Client: The target is a type II toxin-antitoxin system RelE/ParE family toxin from Desulfuromonadia: MASKYKNIRQTPTFIAAFSELRTHLREKSPVAYLALPSAMTTILDVIEKHPRAWPVKRKMLGGNQHEFHLAIVDLAYRRIHVRYYVDEDGICYLLTAWIDGQDEPNYIIQNH

The starting binder is a nanobody, numbered sequentially along its chain: DVQLVESGGGLVQPGGSLRLSCAASGRISDIYAMGWFRQAPGKEREFIGAILLSGGITYYALSEKGRFTISRDNSKNTLYLQMNSLRPEDTAVYYCAAEDIGSWSVENFFPYWGQGTLVTVSS

Co-folded model of the target and the binder:
């Protein structure tokens, strides 16, 4: 089946962080693990339709202002956080993800 | 690689019950969870819920209101969906799906899908 998210891209740091998150939940919070499809559908549907709806954090990098959004939704009895960036063409790059009780993982912004 | 075949769909009256089955075969040793989805004509696919193949822990999307129960039979590699108190809005193609620990995307946690079984709830 074709992806329904035309304007969303995954970055290497997101893929790595999300894979670690899946492994952690599989071991420590199986109900939250099974809830991931619902939580991620909620996040991605909103990002695709309204990319700038989630709260924004502005940061100066290399002399340019960049806008980083933070999506947060319930994940069973926890919350999942997804940091993403919206470029000037409206393409959304997923940068990293984590759950309550973890620090935000590092991420790298790719030029595209 | 992994084959999933749904069965048990059909025509049922409102208020009735139906049990769907999903037979899994092939390379199933790497499957951690299986789930049920449904798609009404012209609508987006809806997640019903999932079950762990080890330990049997389940998760249900909130729209079911307790009418649906997911279970499995490890000896037969078979997943079930028991649907009670059926309503016309439950009319859809029902899909069984399976995850693979090493093969997933954030857009589709379940890379393996059956072809679906039609459930029609009508007088």
């Amino acid at each position: 089946m074709a992806s329904k998210y035309k304007n969303i891209r995954q970055t290497p740091t997101f893929i790595a962080a999300f894979s670690e998150l899946r492994t952690h939940l599989r071991e420590k919070s199986p109900v939250a693990y099974l809830a991931l499809p619902s939580a991620m559908t909620t996040i991605l549907d909103v990002i695709e339709k309204h990319p700038r709806a989630w709260p924004v954090k502005r940061k100066m990098l290399g002399g340019n202002q960049h806008e980083f959004h933070l999506a947060i939704v319930d994940l069973a009895y926890r919350r999942i956080h997804v940091r993403y960036y919206v470029d000037e063409d409206g393409i959304c790059y997923l940068l990293t993800a984590w759950i309550d009780g973890q620090d935000e993982p590092n991420y790298i912004i790719q030029n595209h | 690689d992994v084959q999933l075949v749904e069965s048990g769909g059909g025509l049922v009256q409102p208020g009735g019950s139906l049990r769907l089955s999903c037979a899994a075969s092939g390379r199933i040793s790497d499957i951690y969870a299986m789930g049920w989805f449904r798609q009404a004509p012209g609508k987006e696919r809806e997640f019903i819920g999932a079950i762990l193949l080890s330990g049997g822990i389940t998760y249900y999307a909130l729209s079911e209101k307790g009418r649906f129960t997911i279970s499995r039979d490890n000896s037969k590699n078979t997943l079930y969906l028991q649907m009670n108190s059926l309503r016309p809005e439950d009319t859809a193609v029902y899909y069984c799906a399976a995850e693979d620990i090493g093969s997933w995307s954030v857009e589709n946690f379940f890379p393996y899908w059956g072809q679906g079984t039609l459930v029609t709830v009508s007088s």

Consultant: Every structure and binding outcome here is a computed prediction, not a measurement.

Client: What happens with Phe109 to Leu, in the binder's CDR3?

Consultant: Predicted affinity decreases. Phe109 rests against a hydrophobic patch formed by the target's Phe18, Leu36, Pro37 and Met40. Leucine keeps most of that company but loses Met40, suggesting that the patch needs the reach of the larger ring.

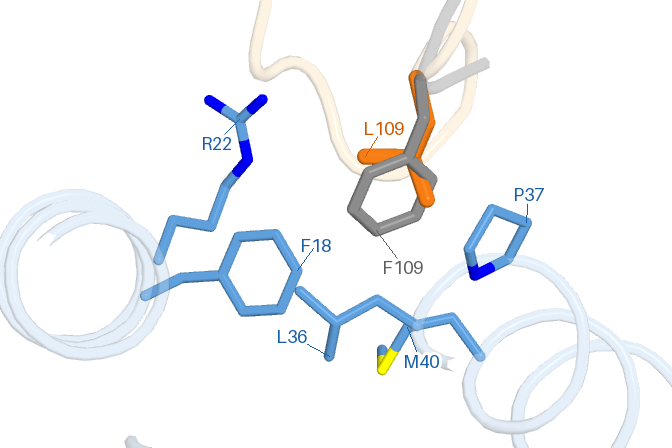
Phe109 to Leu, with the old side chain in gray, the new one in orange, and target Phe18, Arg22, Leu36, Pro37 and Met40 in blue. Each close-up shows one of several predicted models, with close polar atoms joined by dashes; the discussion ignores those that don't recur across predictions.

Client: And Val106 to Phe, in the same loop?

Consultant: Computed binding is about the same, so the incumbent, our best design so far, stays. Valine sits among target Gln10, Phe14, Phe18, Met40 and Leu44, and phenylalanine also reaches Leu94. However, binder Trp104, Glu107 and Phe109 each give up some packing, which may cancel the benefit.

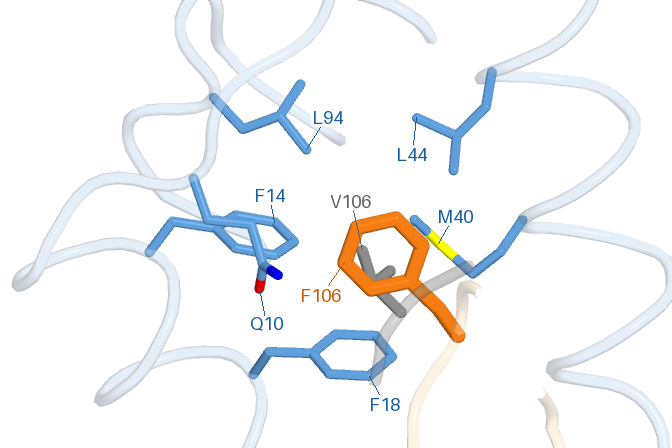
Val106 to Phe among target Gln10, Phe14, Phe18, Met40, Leu44 and Leu94.

Client: What about reversing the charge next door, Glu107 to Arg?

Consultant: That is a predicted loss. Glutamate hydrogen-bonds to target Ser3 and lies against Ser3 and Tyr5. Arginine instead bonds to the backbone of target Ile8 and brings its positive charge near Arg9, where repulsion is plausible. Binder Trp104 and Val106 also lose some packing.

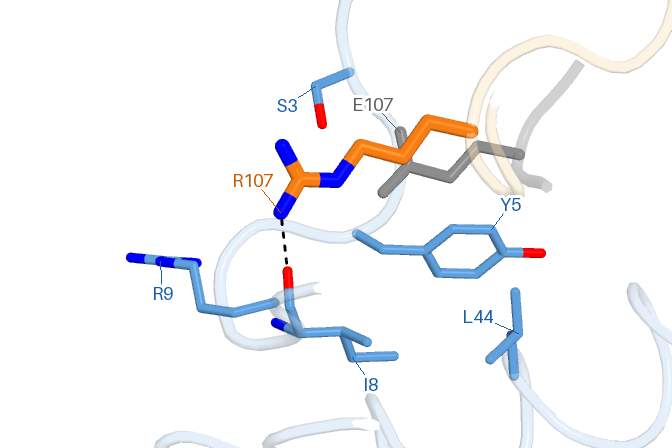
Glu107 to Arg near target Ser3, Tyr5, Ile8 and Arg9.

Client: How does Tyr59 to Ala fare, in CDR2?

Consultant: Computed binding goes down sharply. Tyrosine covers Leu34 and Ala35 on a target helix, a surface that a lone methyl group probably cannot span. The mutant has no reliable placement on the target, so its own contacts are unknown.

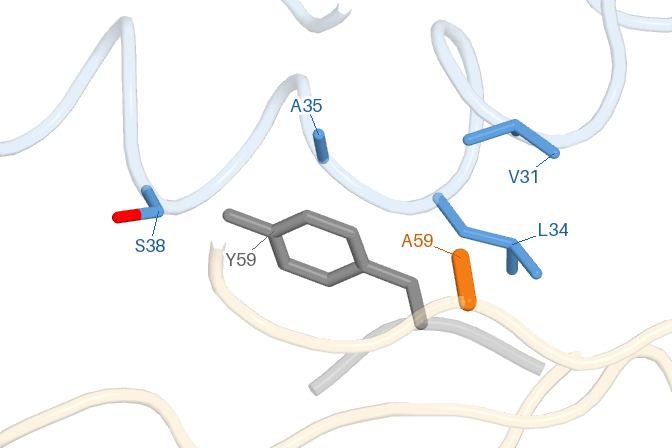
Tyr59 to Ala beside target Val31, Leu34, Ala35 and Ser38.

Client: Back in CDR3, what does Glu99 to Phe do?

Consultant: It is predicted to diminish binding greatly. Glutamate forms a salt bridge with target Arg22, and both hydrogen-bonds to and leans on Tyr33. Phenylalanine can supply neither polar interaction, which may be why no convincing complex emerges.

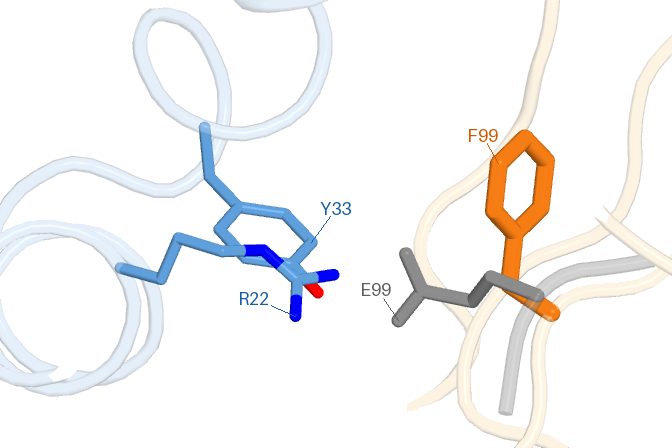
Glu99 to Phe, overlaid on the earlier design's pose, with target Arg22 and Tyr33.

Client: And Glu99 to Tyr?

Consultant: This too is a large predicted loss, with no dependable binding geometry. Tyrosine can hydrogen-bond, but a hydroxyl on a bulky, neutral ring seems a poor substitute for the carboxylate beside target Arg22 and Tyr33.

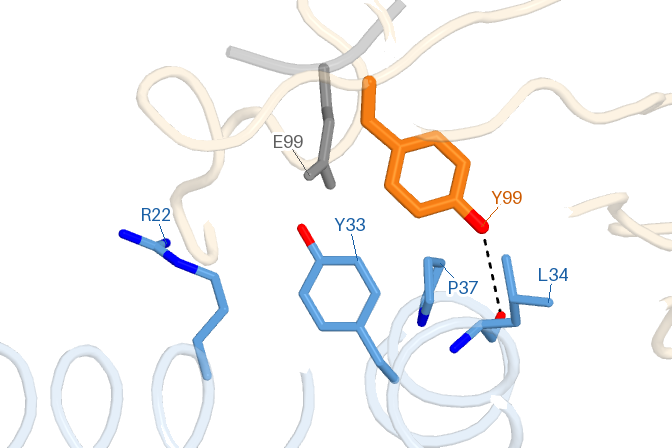
Glu99 to Tyr with target Arg22, Tyr33, Leu34 and Pro37.

Client: What about Tyr59 to Phe, in CDR2?

Consultant: Predicted affinity decreases, though less than with alanine. The ring still lies on target Leu34 and Ala35 and now touches Ser38, so lost packing is not the explanation. Comparing the two mutants suggests that the ring and its hydroxyl both contribute.

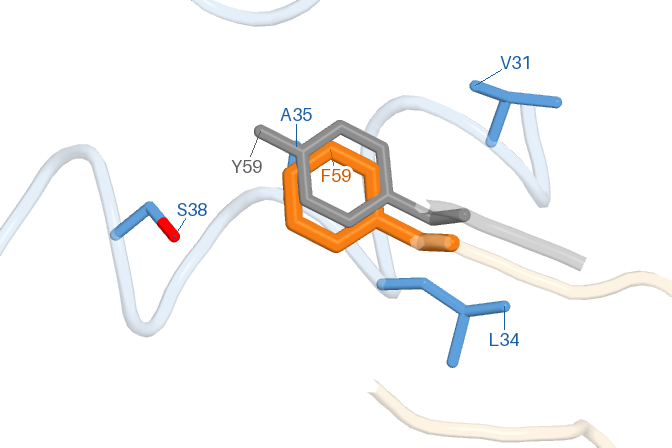
Tyr59 to Phe beside target Val31, Leu34, Ala35 and Ser38.

Client: How does Glu99 to Ser turn out?

Consultant: Computed binding goes down steeply, and the mutant cannot be placed with confidence. Serine is uncharged and probably too short to engage target Arg22 and Tyr33 as glutamate does. Excess bulk therefore cannot explain every loss at this position.

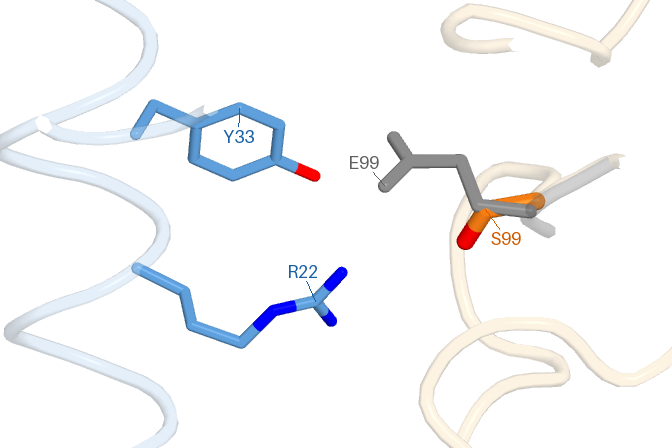
Glu99 to Ser, overlaid on the earlier design's pose, with target Arg22 and Tyr33.

Client: And Glu107 to Val?

Consultant: The mutation is predicted to diminish binding. Valine still touches target Tyr5 but loses the hydrogen bond and packing with Ser3, while binder Val106 slips off target Leu44. Arginine also abandons Ser3, so that interaction may be what glutamate contributes.

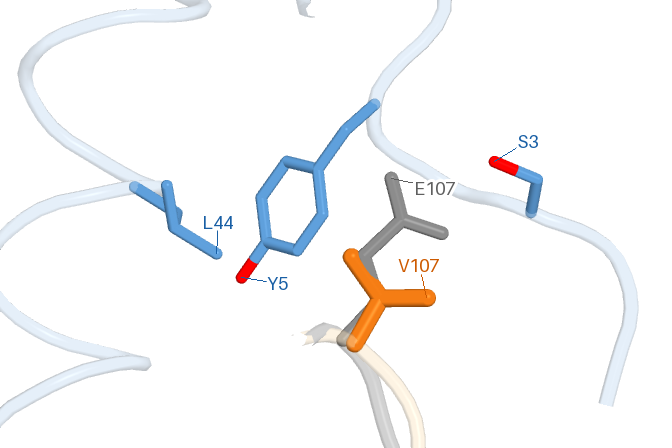
Glu107 to Val near target Ser3, Tyr5 and Leu44.

Client: What comes of Gly102 to Asn, also in CDR3?

Consultant: Predicted affinity is essentially unchanged. Neither residue makes lasting contact with the target, and the loop appears to accept the added side chain without profiting from it. The incumbent keeps glycine.

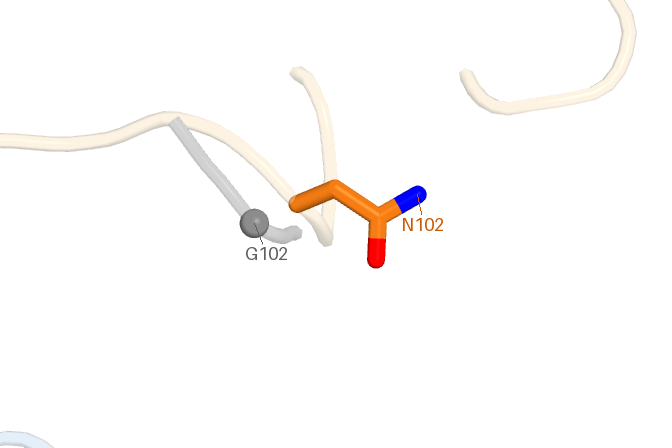
Gly102 to Asn, with no target residue close enough to draw.

Client: What about Glu99 to Gln?

Consultant: It gives a predicted loss, milder than the other replacements here. Glutamine keeps the hydrogen bond and packing with target Tyr33 but lacks the salt bridge to Arg22. Binder Phe109 also shifts from target Phe18 and Met40 toward Tyr33. I infer that glutamate's shape and its charge both matter.

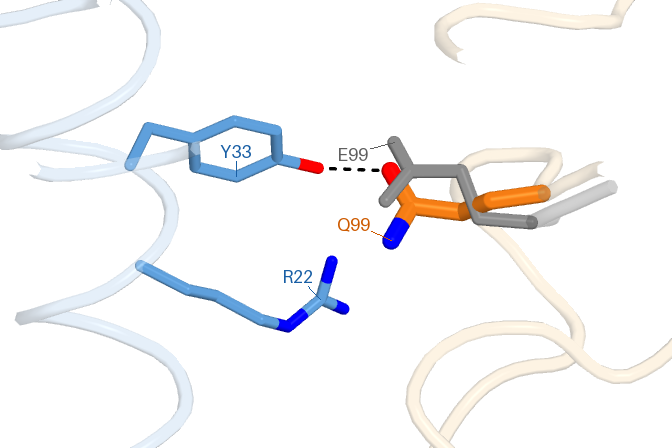
Glu99 to Gln with target Arg22 and Tyr33.

Client: Further along CDR3, how about Phe110 to Leu?

Consultant: Predicted affinity decreases sharply. Phe110 only grazes target Pro37, and the mutant yields no trustworthy complex, so contacts do not explain the size of the loss. The ring may support the loop's shape, but that is conjecture.

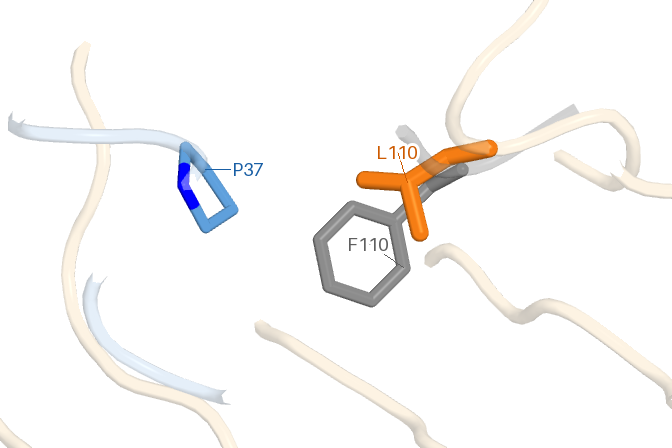
Phe110 to Leu, overlaid on the earlier design's pose, with target Pro37.

Client: And Val106 to Leu?

Consultant: Computed binding holds roughly level, and valine stays. Leucine keeps target Gln10, Phe14 and Leu44 but loses Phe18 and Met40, and binder Trp104 leaves target Ser19. This site seems to accept several hydrophobic shapes without rewarding extra size.

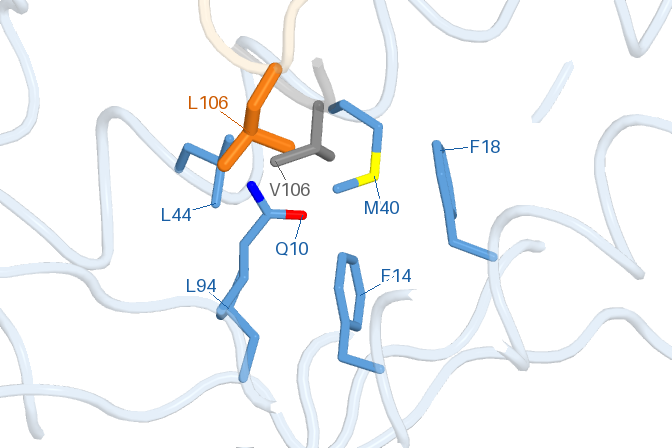
Val106 to Leu among target Gln10, Phe14, Phe18, Met40, Leu44 and Leu94.

Client: What does Ala50 to Lys do, in CDR2?

Consultant: It brings a large predicted loss. Alanine just brushes target Leu34, and with lysine the binder finds no well-defined position. A long, charged side chain probably fits badly in a small space beside a hydrophobic residue.

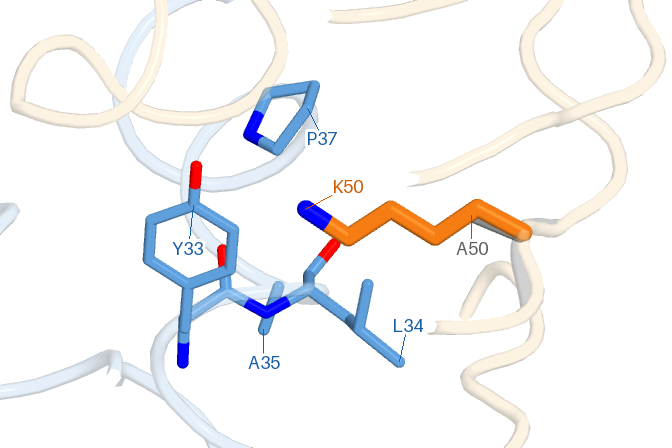
Ala50 to Lys, overlaid on the earlier design's pose, with target Tyr33, Leu34, Ala35 and Pro37.

Client: How about Ile31 to Arg, in CDR1?

Consultant: Predicted affinity increases, and this mutant becomes the incumbent. Isoleucine has no persistent target contact, while arginine sits near target Arg26, normally an unfavorable pairing. Binder Ile101 now packs against Arg26, but binder Tyr32 loses its hydrogen bond to that residue's backbone and its packing with Arg26 and Tyr33. These mixed changes do not clearly explain the gain.

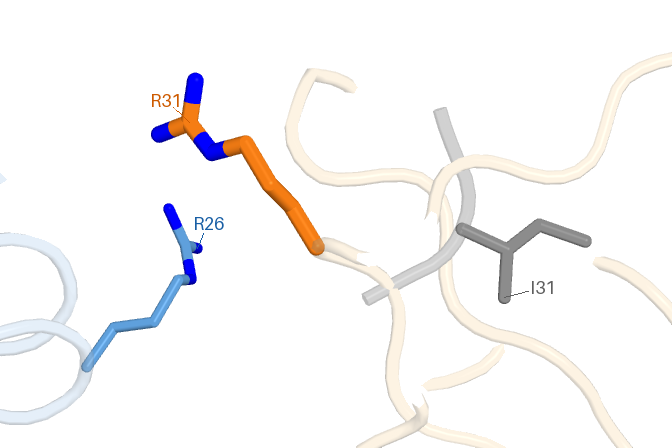
Ile31 to Arg near target Arg26, with the old binder overlaid on the new pose.

Client: With Arg31 in place, what does Glu107 to Val do?

Consultant: Computed binding goes down again. Valine keeps target Tyr5 and loses Ser3, as before. A backbone hydrogen bond appears between binder Arg31 and target Arg26, and binder Ile57 reaches target Val31, but these apparently do not compensate. Glu107 stays.

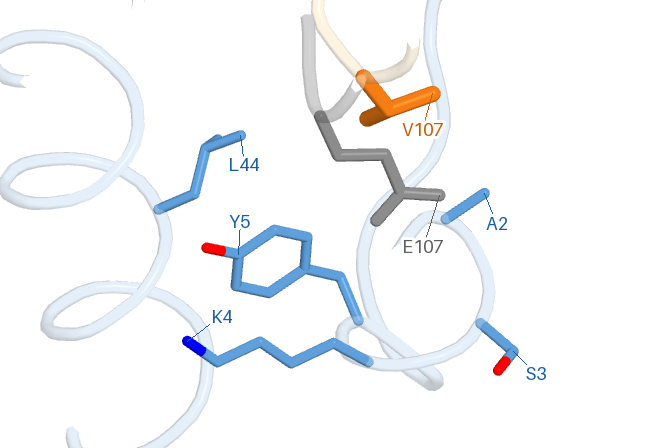
Glu107 to Val near target Ala2, Ser3, Lys4, Tyr5 and Leu44.

Client: And Leu52 to Thr, in CDR2?

Consultant: This is predicted to boost binding, so Thr52 joins Arg31 in the incumbent. Leucine touches target Pro30 and Leu34, whereas threonine touches only Leu34. Meanwhile, binder Tyr32 regains its hydrogen bond to the backbone of target Arg26 and its packing with Arg26 and Tyr33. The smaller side chain may let CDR1 settle against the target.

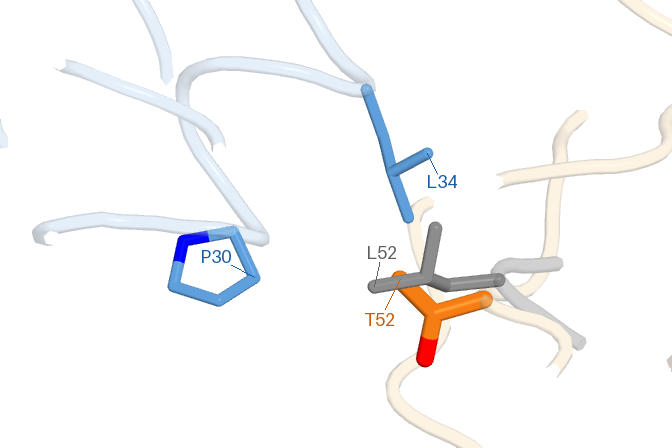
Leu52 to Thr beside target Pro30 and Leu34.

Client: What about nearby Ser54 to Asn?

Consultant: There is no appreciable change in predicted affinity. Neither side chain engages the target consistently, so exchanging one small polar residue for another probably leaves the interface alone. Serine is retained.

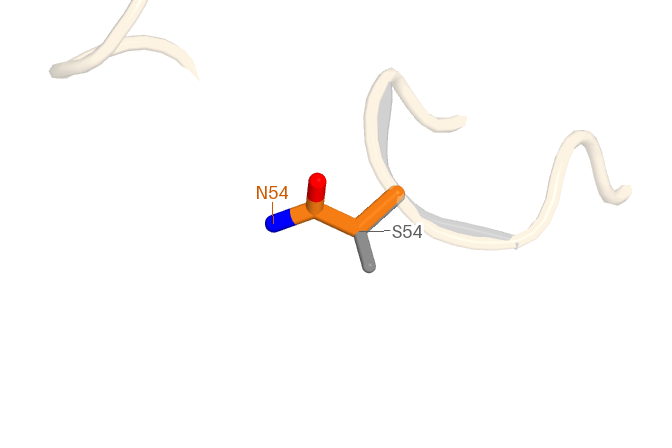
Ser54 to Asn, with no target residue close enough to draw.

Client: And Trp104 to Thr, in CDR3?

Consultant: Computed binding stays about the same, so the incumbent stands. Tryptophan lies across target Phe18, Ser19 and Arg22, while threonine touches Ile15 instead. A backbone hydrogen bond to target Arg22 also passes from binder Ile101 to Ser103. The loop may adjust enough to offset the missing ring.

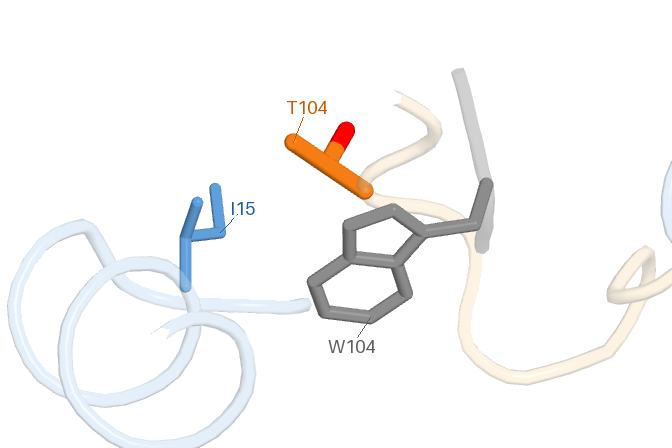
Trp104 to Thr near target Ile15, with the old binder overlaid on the new pose.

Client: Which design comes out best overall?

Consultant: The one carrying Ile31 to Arg and Leu52 to Thr: DVQLVESGGGLVQPGGSLRLSCAASGRISDRYAMGWFRQAPGKEREFIGAITLSGGITYYALSEKGRFTISRDNSKNTLYLQMNSLRPEDTAVYYCAAEDIGSWSVENFFPYWGQGTLVTVSS

It shows a large predicted gain over the starting nanobody, with moderate confidence in the modelled interface.

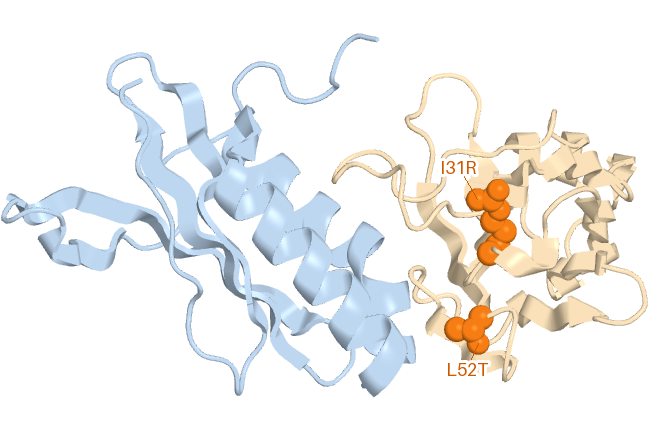
The whole final complex, with the target in pale blue, the binder in pale orange, and the side chains of binder Arg31 and Thr52 as orange spheres.

Client: So what does this target want from a binder?

Consultant: The predictions favor hydrophobic coverage of its helices, supported by specific polar contacts. Binder position 109 prefers phenylalanine to leucine against target Phe18, Leu36, Pro37 and Met40, while position 106 accepts valine, leucine or phenylalanine. Position 59 favors tyrosine, which covers target Leu34 and Ala35 and, in the final model, hydrogen-bonds to Ser38.

Glutamate is favored at binder position 107, for target Ser3, and at 99, for target Tyr33. The salt bridge from Glu99 to target Arg22 appears in the starting model but not the final one, so its role is less certain. Arginine at binder position 31 and threonine at 52 improve predicted binding, perhaps indirectly, whereas the mutations at 54, 102 and 104 make little difference.

The predictions argue most strongly against aromatic residues or serine at binder position 99, alanine at 59, lysine at 50 and leucine at 110. Ala50 and Phe110 hardly meet the target in the starting model, so sparse contact is no assurance that a position is free to change.